User: The target is a helix-turn-helix protein from Alicyclobacillus, possibly just one domain of it, and the binder is a nanobody.

Target sequence: MKLSLNVPVVKQFMQKKGWNERDLARHMGISYTTVYRAMRGQRGVGGLFVKKLMCVVGGDLALDDVVIDVTLLPGGNEIQDKG

Starting nanobody: EVQLQASGGGLVQAGGSLRLSCAASGRTDIIFTVAWFRQAPGKEREFVTAIRWFGRRTSYTDSVKGRFTISRDNAKNTVYLEMNSLKPEDTAVYYCATELSLRSRISTSESDYDYWGQGTQVTVSS

Here is the predicted structure of the unmutated complex.
């Protein structure tokens, strides 16, 4: 499974919190450079990154709101709410 | 800060199809979810379907699954509702609405939606 960050949604969360990327990094317990590159699509996101991100956002967002599974392009990112 | 314009309603025979559009303007960067609700004469407004503004997650009420499809074109800031196999029971005023609050589940409650468009009438004759 290959994941990328759903950057617009992470930005919406940061705006709600009044956080910049350094604040997000601080709350996740990771380097600013790691957040910087993930937010610009300059790297994929691994399991540890995702775990730390979900510890920060999980009260407000579900996993499939903040990451995209890119393994089946051009339609490999379909996620449907079954409600 | 967000304005919505719903369009595409009309009169159609049972079994027919319509496509509704919901064009968003203003602060579209703060939209989290777009939903369609509908209100039939003498009934309360009910949830139909929704889509994340920045994502692919969708939700449909049971009575429209397999017949209605929600989609989005962010380049045009527009959400579409393609309605197929229409029934007289689908006759209603259709409203689009936006949720700005982050929620892990797509809400089906109209009180959770912040900005509303004017409705567009869909009439399905037998």
């Amino acid at each position: 499974m290959k994941l990328s960050l759903n950057v617009p949604v992470v930005k919406q969360f940061m705006q709600k919190k009044g956080w910049n990327e350094r604040d997000l990094a601080r709350h996740m317990g990771i380097s600013y450079t790691t957040v910087y590159r993930a937010m610009r699509g300059q790297r994929g996101v691994g399991g540890l990154f995702v775990k730390k991100l979900m510890c920060v956002v999980g009260g407000d967002l579900a996993l499939d709101d903040v990451v995209i599974d890119v393994t089946l392009l051009p339609g490999g990112n379909e996620i449907q709410d079954k409600g | 800060e967000v304005q919505l314009q719903a369009s595409g309603g009309g009169l159609v025979q049972a079994g027919g199809s319509l496509r509704l559009s919901c064009a968003a303007s203003g602060r579209t960067d703060i939209i989290f979810t777009v939903a369609w609700f509908r209100q039939a004469p003498g009934k309360e407004r009910e949830f139909v379907t929704a889509i994340r503004w920045f994502g692919r997650r969708t939700s449909y009420t049971d009575s429209v699954k397999g017949r209605f499809t929600i989609s989005r074109d962010n380049a045009k800031n527009t959400v579409y509702l393609e309605m197929n196999s229409l029934k007289p029971e689908d006759t209603a005023v259709y409203y689009c609405a936006t949720e700005l609050s982050l929620r892990s589940r797509i809400s089906t409650s109209e009180s959770d939606y912040d900005y509303w468009g004017q409705g567009t009438q869909v009439t399905v004759s037998s």

Where is the site?

Reply: It spans a target helix carrying P8, Q12, F13 and K16, the loop from G59 to A62, the acidic pair D64 and D65, and residues further along, including I68 and D81. Numbering is sequential along each chain, with no antibody scheme. All structures and binding changes here are computed predictions, not measurements.

User: What does R52Y do in the nanobody's CDR2?

Reply: It is predicted to impair binding severely. R52 forms a salt bridge with the target's D65, and the variant has no reliable pose. Tyrosine lacks the positive charge, which may be the reason.

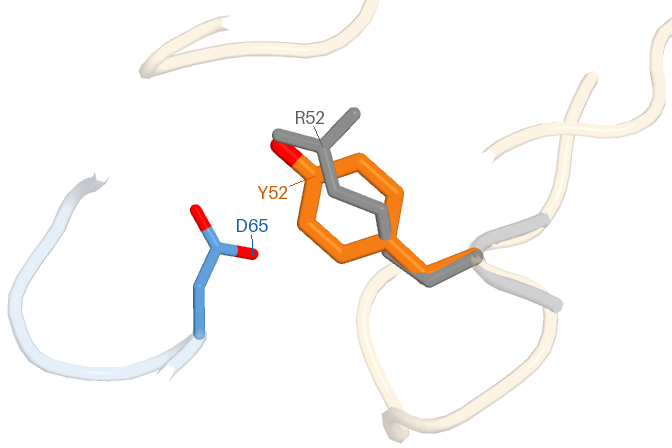
R52Y overlaid on the earlier pose near target D65, with the old side chain gray, the new one orange and target residues blue. Only one of the repeated predictions is pictured each time, with dashes for its possible hydrogen bonds; the text goes by what most predictions agree on, which may be fewer bonds.

User: What about F32R/R57S?

Reply: This pair is expected to hurt badly. F32 in CDR1 rests against target L61, while R57 in CDR2 pairs with target D65 and touches D81. The variant cannot be placed with confidence, and either mutation could be responsible.

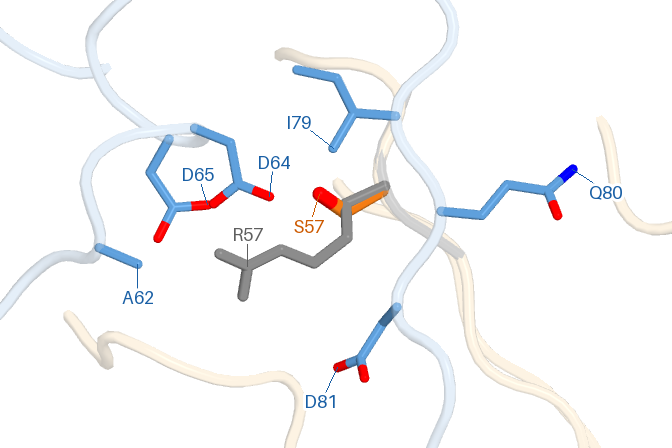
R57S overlaid on the earlier pose near target D64, D65 and D81.

User: And S104A, in CDR3?

Reply: The modelled interface improves, so this becomes the parent sequence. Like serine, alanine makes a backbone-to-backbone hydrogen bond with target D60 and lies against L61 and A62. The unchanged contacts don't explain the gain, though dropping a hydroxyl may suit those nonpolar neighbours.

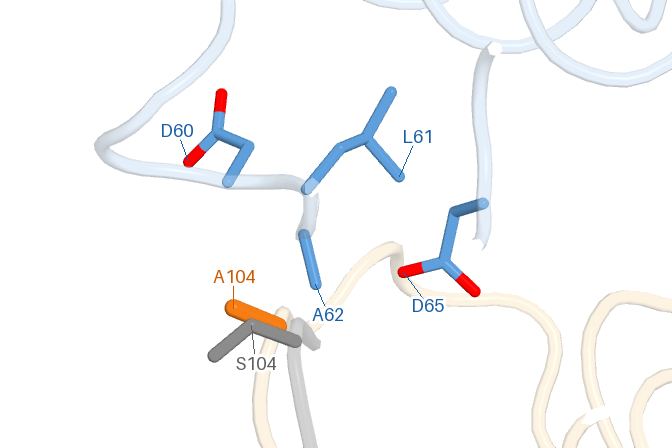
S104A beside target D60, L61 and A62.

User: How does R52S fare?

Reply: It is predicted to diminish binding sharply, leaving no credible pose. Serine has neither arginine's reach nor its charge, so it cannot replace the salt bridge to target D65.

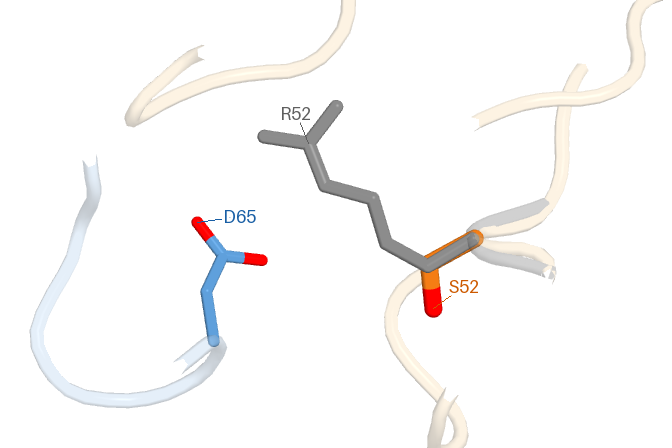
R52S overlaid on the earlier pose near target D65.

User: What happens with D29E/R103G?

Reply: Together they are predicted to boost binding, and both join the parent sequence. Position 29 in CDR1 keeps its backbone hydrogen bond with target Q12, as does position 103 in CDR3 with D60.

The pose shifts, however. The binder's L102 trades contact with L61 for D60, and A104 moves its backbone bond from D60 to G59, which it now also lies against. Glycine's flexibility might let CDR3 settle along this loop, but neither mutation can be credited individually.

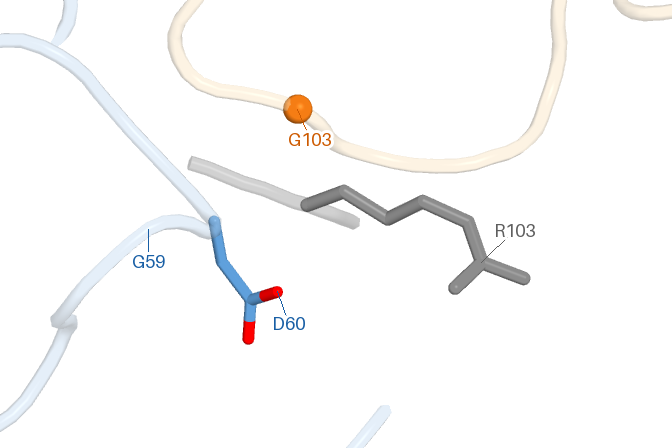
R103G beside target G59 and D60.

User: And I30Q, in CDR1?

Reply: It is expected to help and is carried forward. Isoleucine and glutamine both only graze target Q12, so the contacts offer no explanation.

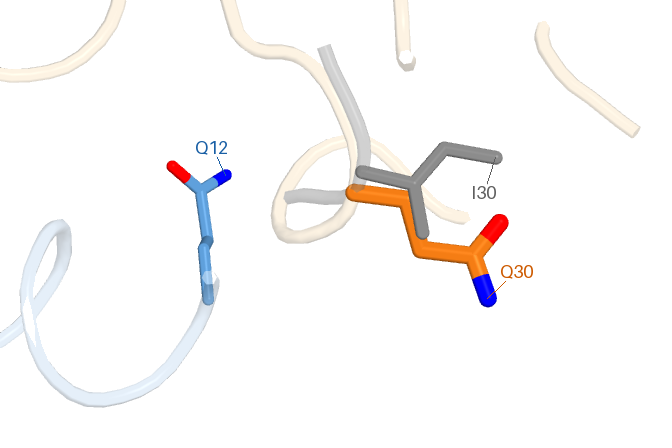
I30Q near target Q12.

User: What about L102H/I106T, both in CDR3?

Reply: The modelled interface deteriorates greatly, and no dependable pose emerges. In the parent sequence, L102 nestles against target Q12, F13, K16 and D60, whereas I106 has no consistent contact. That makes the polar histidine the likelier culprit, although the pair doesn't establish it.

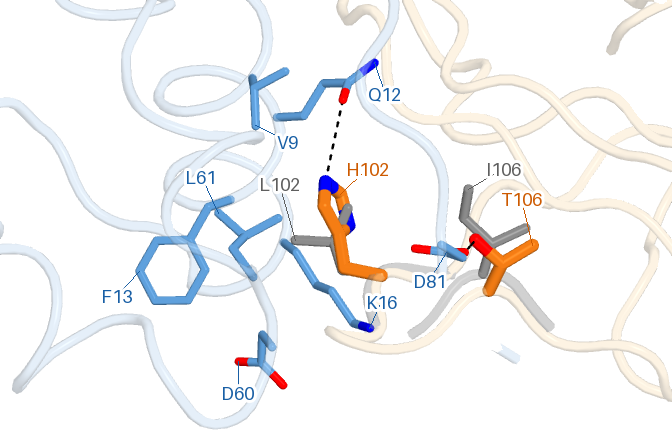
L102H/I106T with target Q12, F13, K16, D60 and D81.

User: How about F32I/R57K?

Reply: Binding is predicted to be heavily impaired. F32 normally meets target L61, and R57 now touches D64 while pairing with D65. The variant's placement is too uncertain to read contacts from. Keeping one position hydrophobic and the other positive is apparently insufficient, but the blame cannot be apportioned.

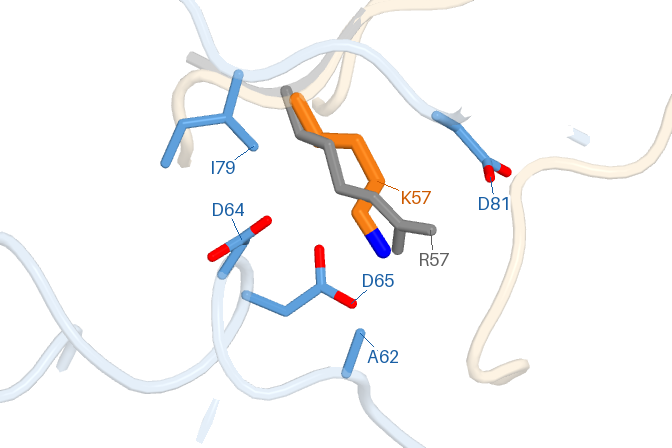
R57K overlaid on the earlier pose near target A62, D64 and D65.

User: What does L102Y do?

Reply: It is expected to hurt considerably. Tyrosine retains leucine's contacts with target F13, K16 and D60, but exchanges Q12 for L61. The pose moves, and the binder's A104 stops packing against G59. The larger ring may fit poorly between the target's helix and loop.

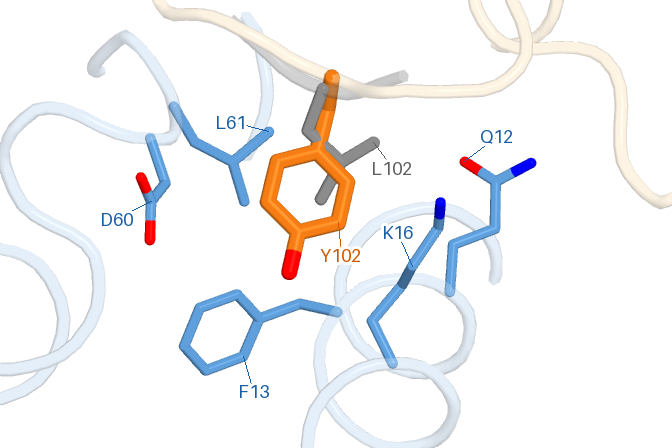
L102Y among target Q12, F13, K16, D60 and L61.

User: And F54V/R56L, in CDR2?

Reply: The pair is predicted to diminish binding substantially. F54 covers target P8 and Q12 and makes a backbone hydrogen bond with N6, whereas valine touches only P8 and V9. Position 56 goes from brushing target L72 to lying against I68 and I79.

Elsewhere, the binder's L100 gains a backbone bond with K16, but E29 and L102 both lose their hold on Q12. Those losses around Q12 may outweigh the new contacts, though this variant alone cannot separate the mutations.

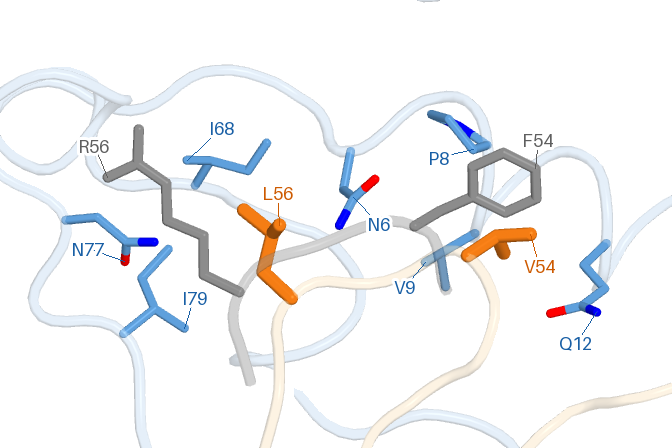
F54V/R56L with target N6, P8, V9, Q12, I68 and I79.

User: What does F32R do by itself?

Reply: The modelled interface deteriorates markedly. Arginine gives up phenylalanine's contact with target L61 and forms a salt bridge with D65. The binder's R57 gains another with D64, while L102 loses Q12. Extra charge pairs seemingly cannot make up for the lost packing.

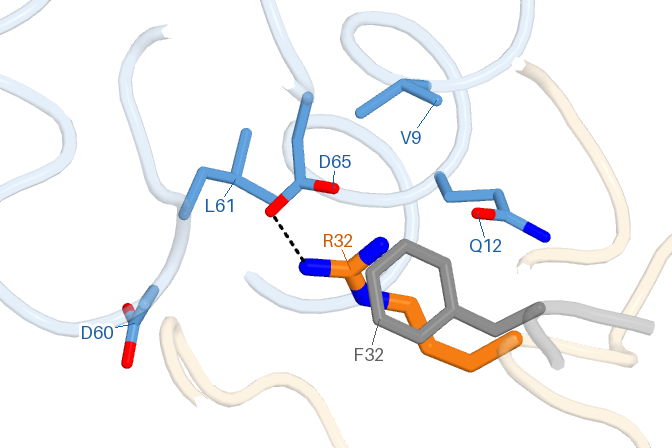
F32R with target Q12, L61 and D65.

User: How does R57I/I106R turn out?

Reply: It is predicted to impair binding drastically, with no trustworthy pose. Isoleucine removes the charge that R57 presents to target D64 and D65, while arginine goes where I106 has no stable contact. The lost salt bridge is a plausible cause, but its effect is not isolated.

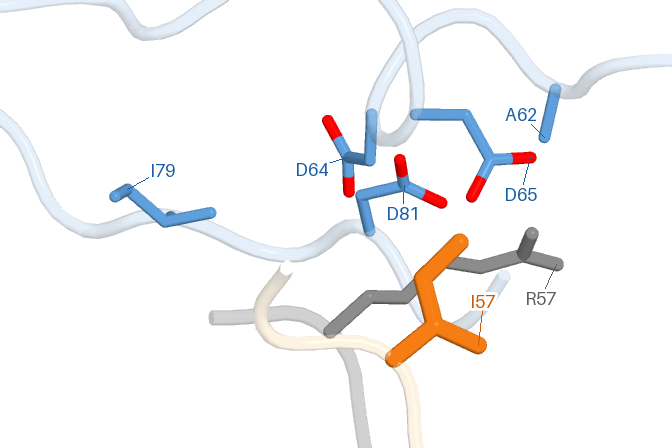
R57I near target D64, D65 and D81.

User: What about F54N?

Reply: It is expected to hurt a great deal, and the binder finds no convincing position. Small, polar asparagine probably cannot replace the broad ring that lies over target P8 and Q12.

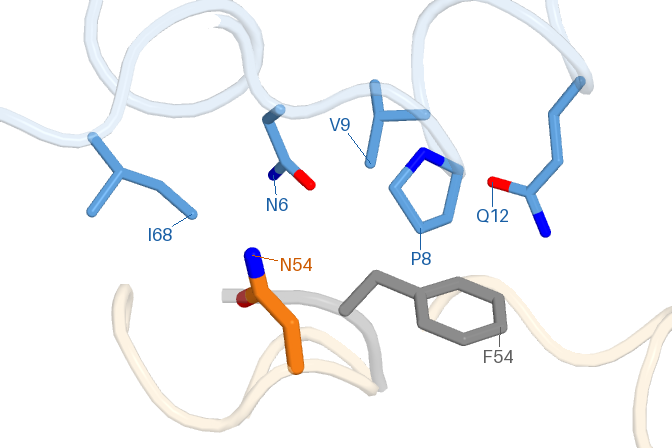
F54N overlaid on the earlier pose near target N6, P8 and Q12.

User: And R56L alone?

Reply: It is predicted to improve binding and enters the parent sequence. Where arginine only skims target L72, leucine settles against I68 and L73, a natural match for a hydrophobic side chain. Since F54V/R56L comes from the same parent sequence, this points to F54V as the harmful member of that pair.

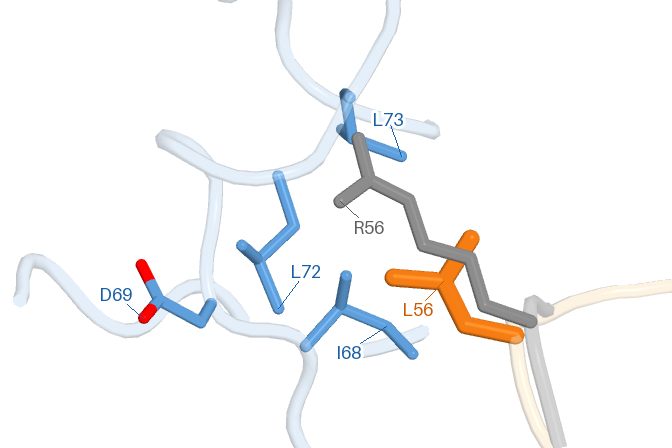
R56L, with the old binder overlaid on the new pose, near target I68, L72 and L73.

User: What happens with R52M?

Reply: The modelled interface deteriorates steeply, and no pose is well supported. Methionine is long and flexible but cannot form a salt bridge with target D65. Together with the tyrosine and serine variants, this suggests that the charge matters here.

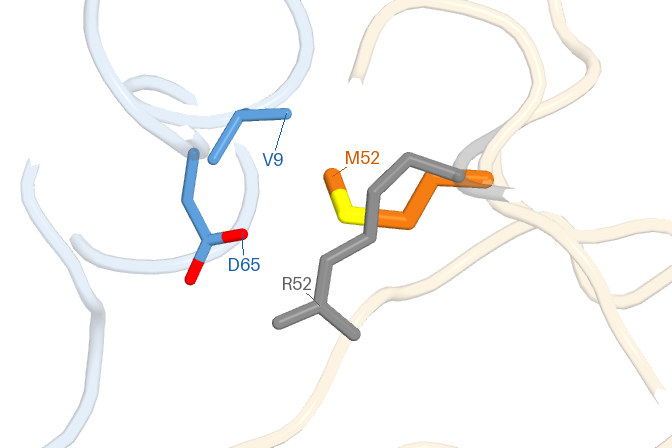
R52M near target V9 and D65.

User: And F54N, now with L56 in place?

Reply: Binding is again predicted to diminish strongly, and the pose is again unreliable. The leucine evidently cannot compensate for removing the ring from target P8 and Q12.

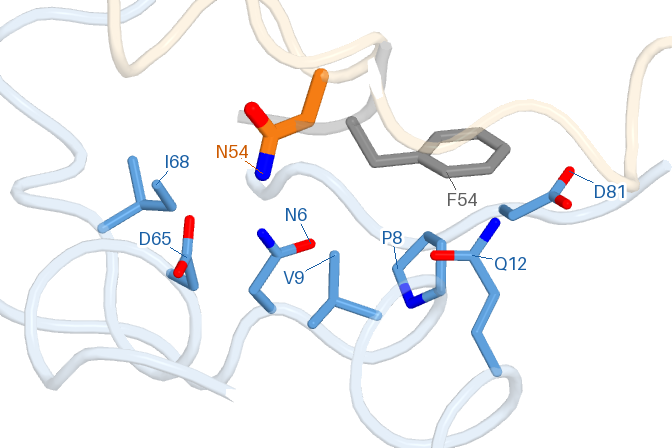
F54N overlaid on the earlier pose near target N6, P8, Q12 and I68.

User: Which design comes out best overall?

Reply: The one carrying D29E/I30Q/R56L/R103G/S104A. It is predicted to improve binding greatly over the starting nanobody, and its interface is modelled with confidence.

Final sequence: EVQLQASGGGLVQAGGSLRLSCAASGRTEQIFTVAWFRQAPGKEREFVTAIRWFGLRTSYTDSVKGRFTISRDNAKNTVYLEMNSLKPEDTAVYYCATELSLGARISTSESDYDYWGQGTQVTVSS

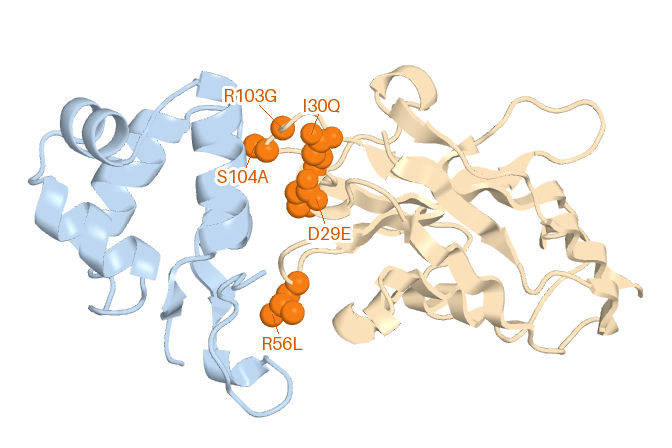
The final complex, with the target pale blue, the binder pale orange and side chains that differ from the start as orange spheres.

User: So what does this target want from a binder?

Reply: The predictions favor arginines at binder positions 52 and 57, facing target D65. The evidence is firmer for R52, because R57 only ever changes alongside another residue.

They also favor well-fitted hydrophobic side chains: F54 over target P8 and Q12, F32 against L61, L56 against I68 and L73, and L102 against Q12, F13 and D60.

Backbone hydrogen bonds complete the interface, linking the binder's E29 and I31 to target Q12, F54 to N6, G103 to D60 and A104 to G59. Small side chains appear to suit this stretch of CDR3, although G103's contribution is inseparable from E29's. Glutamine is preferred to isoleucine at position 30 for no evident reason.

The changes to avoid, by these predictions, are removing the charge at 52, replacing F54 with something small or polar, putting a bulky tyrosine at 102, and trading F32's packing for another salt bridge.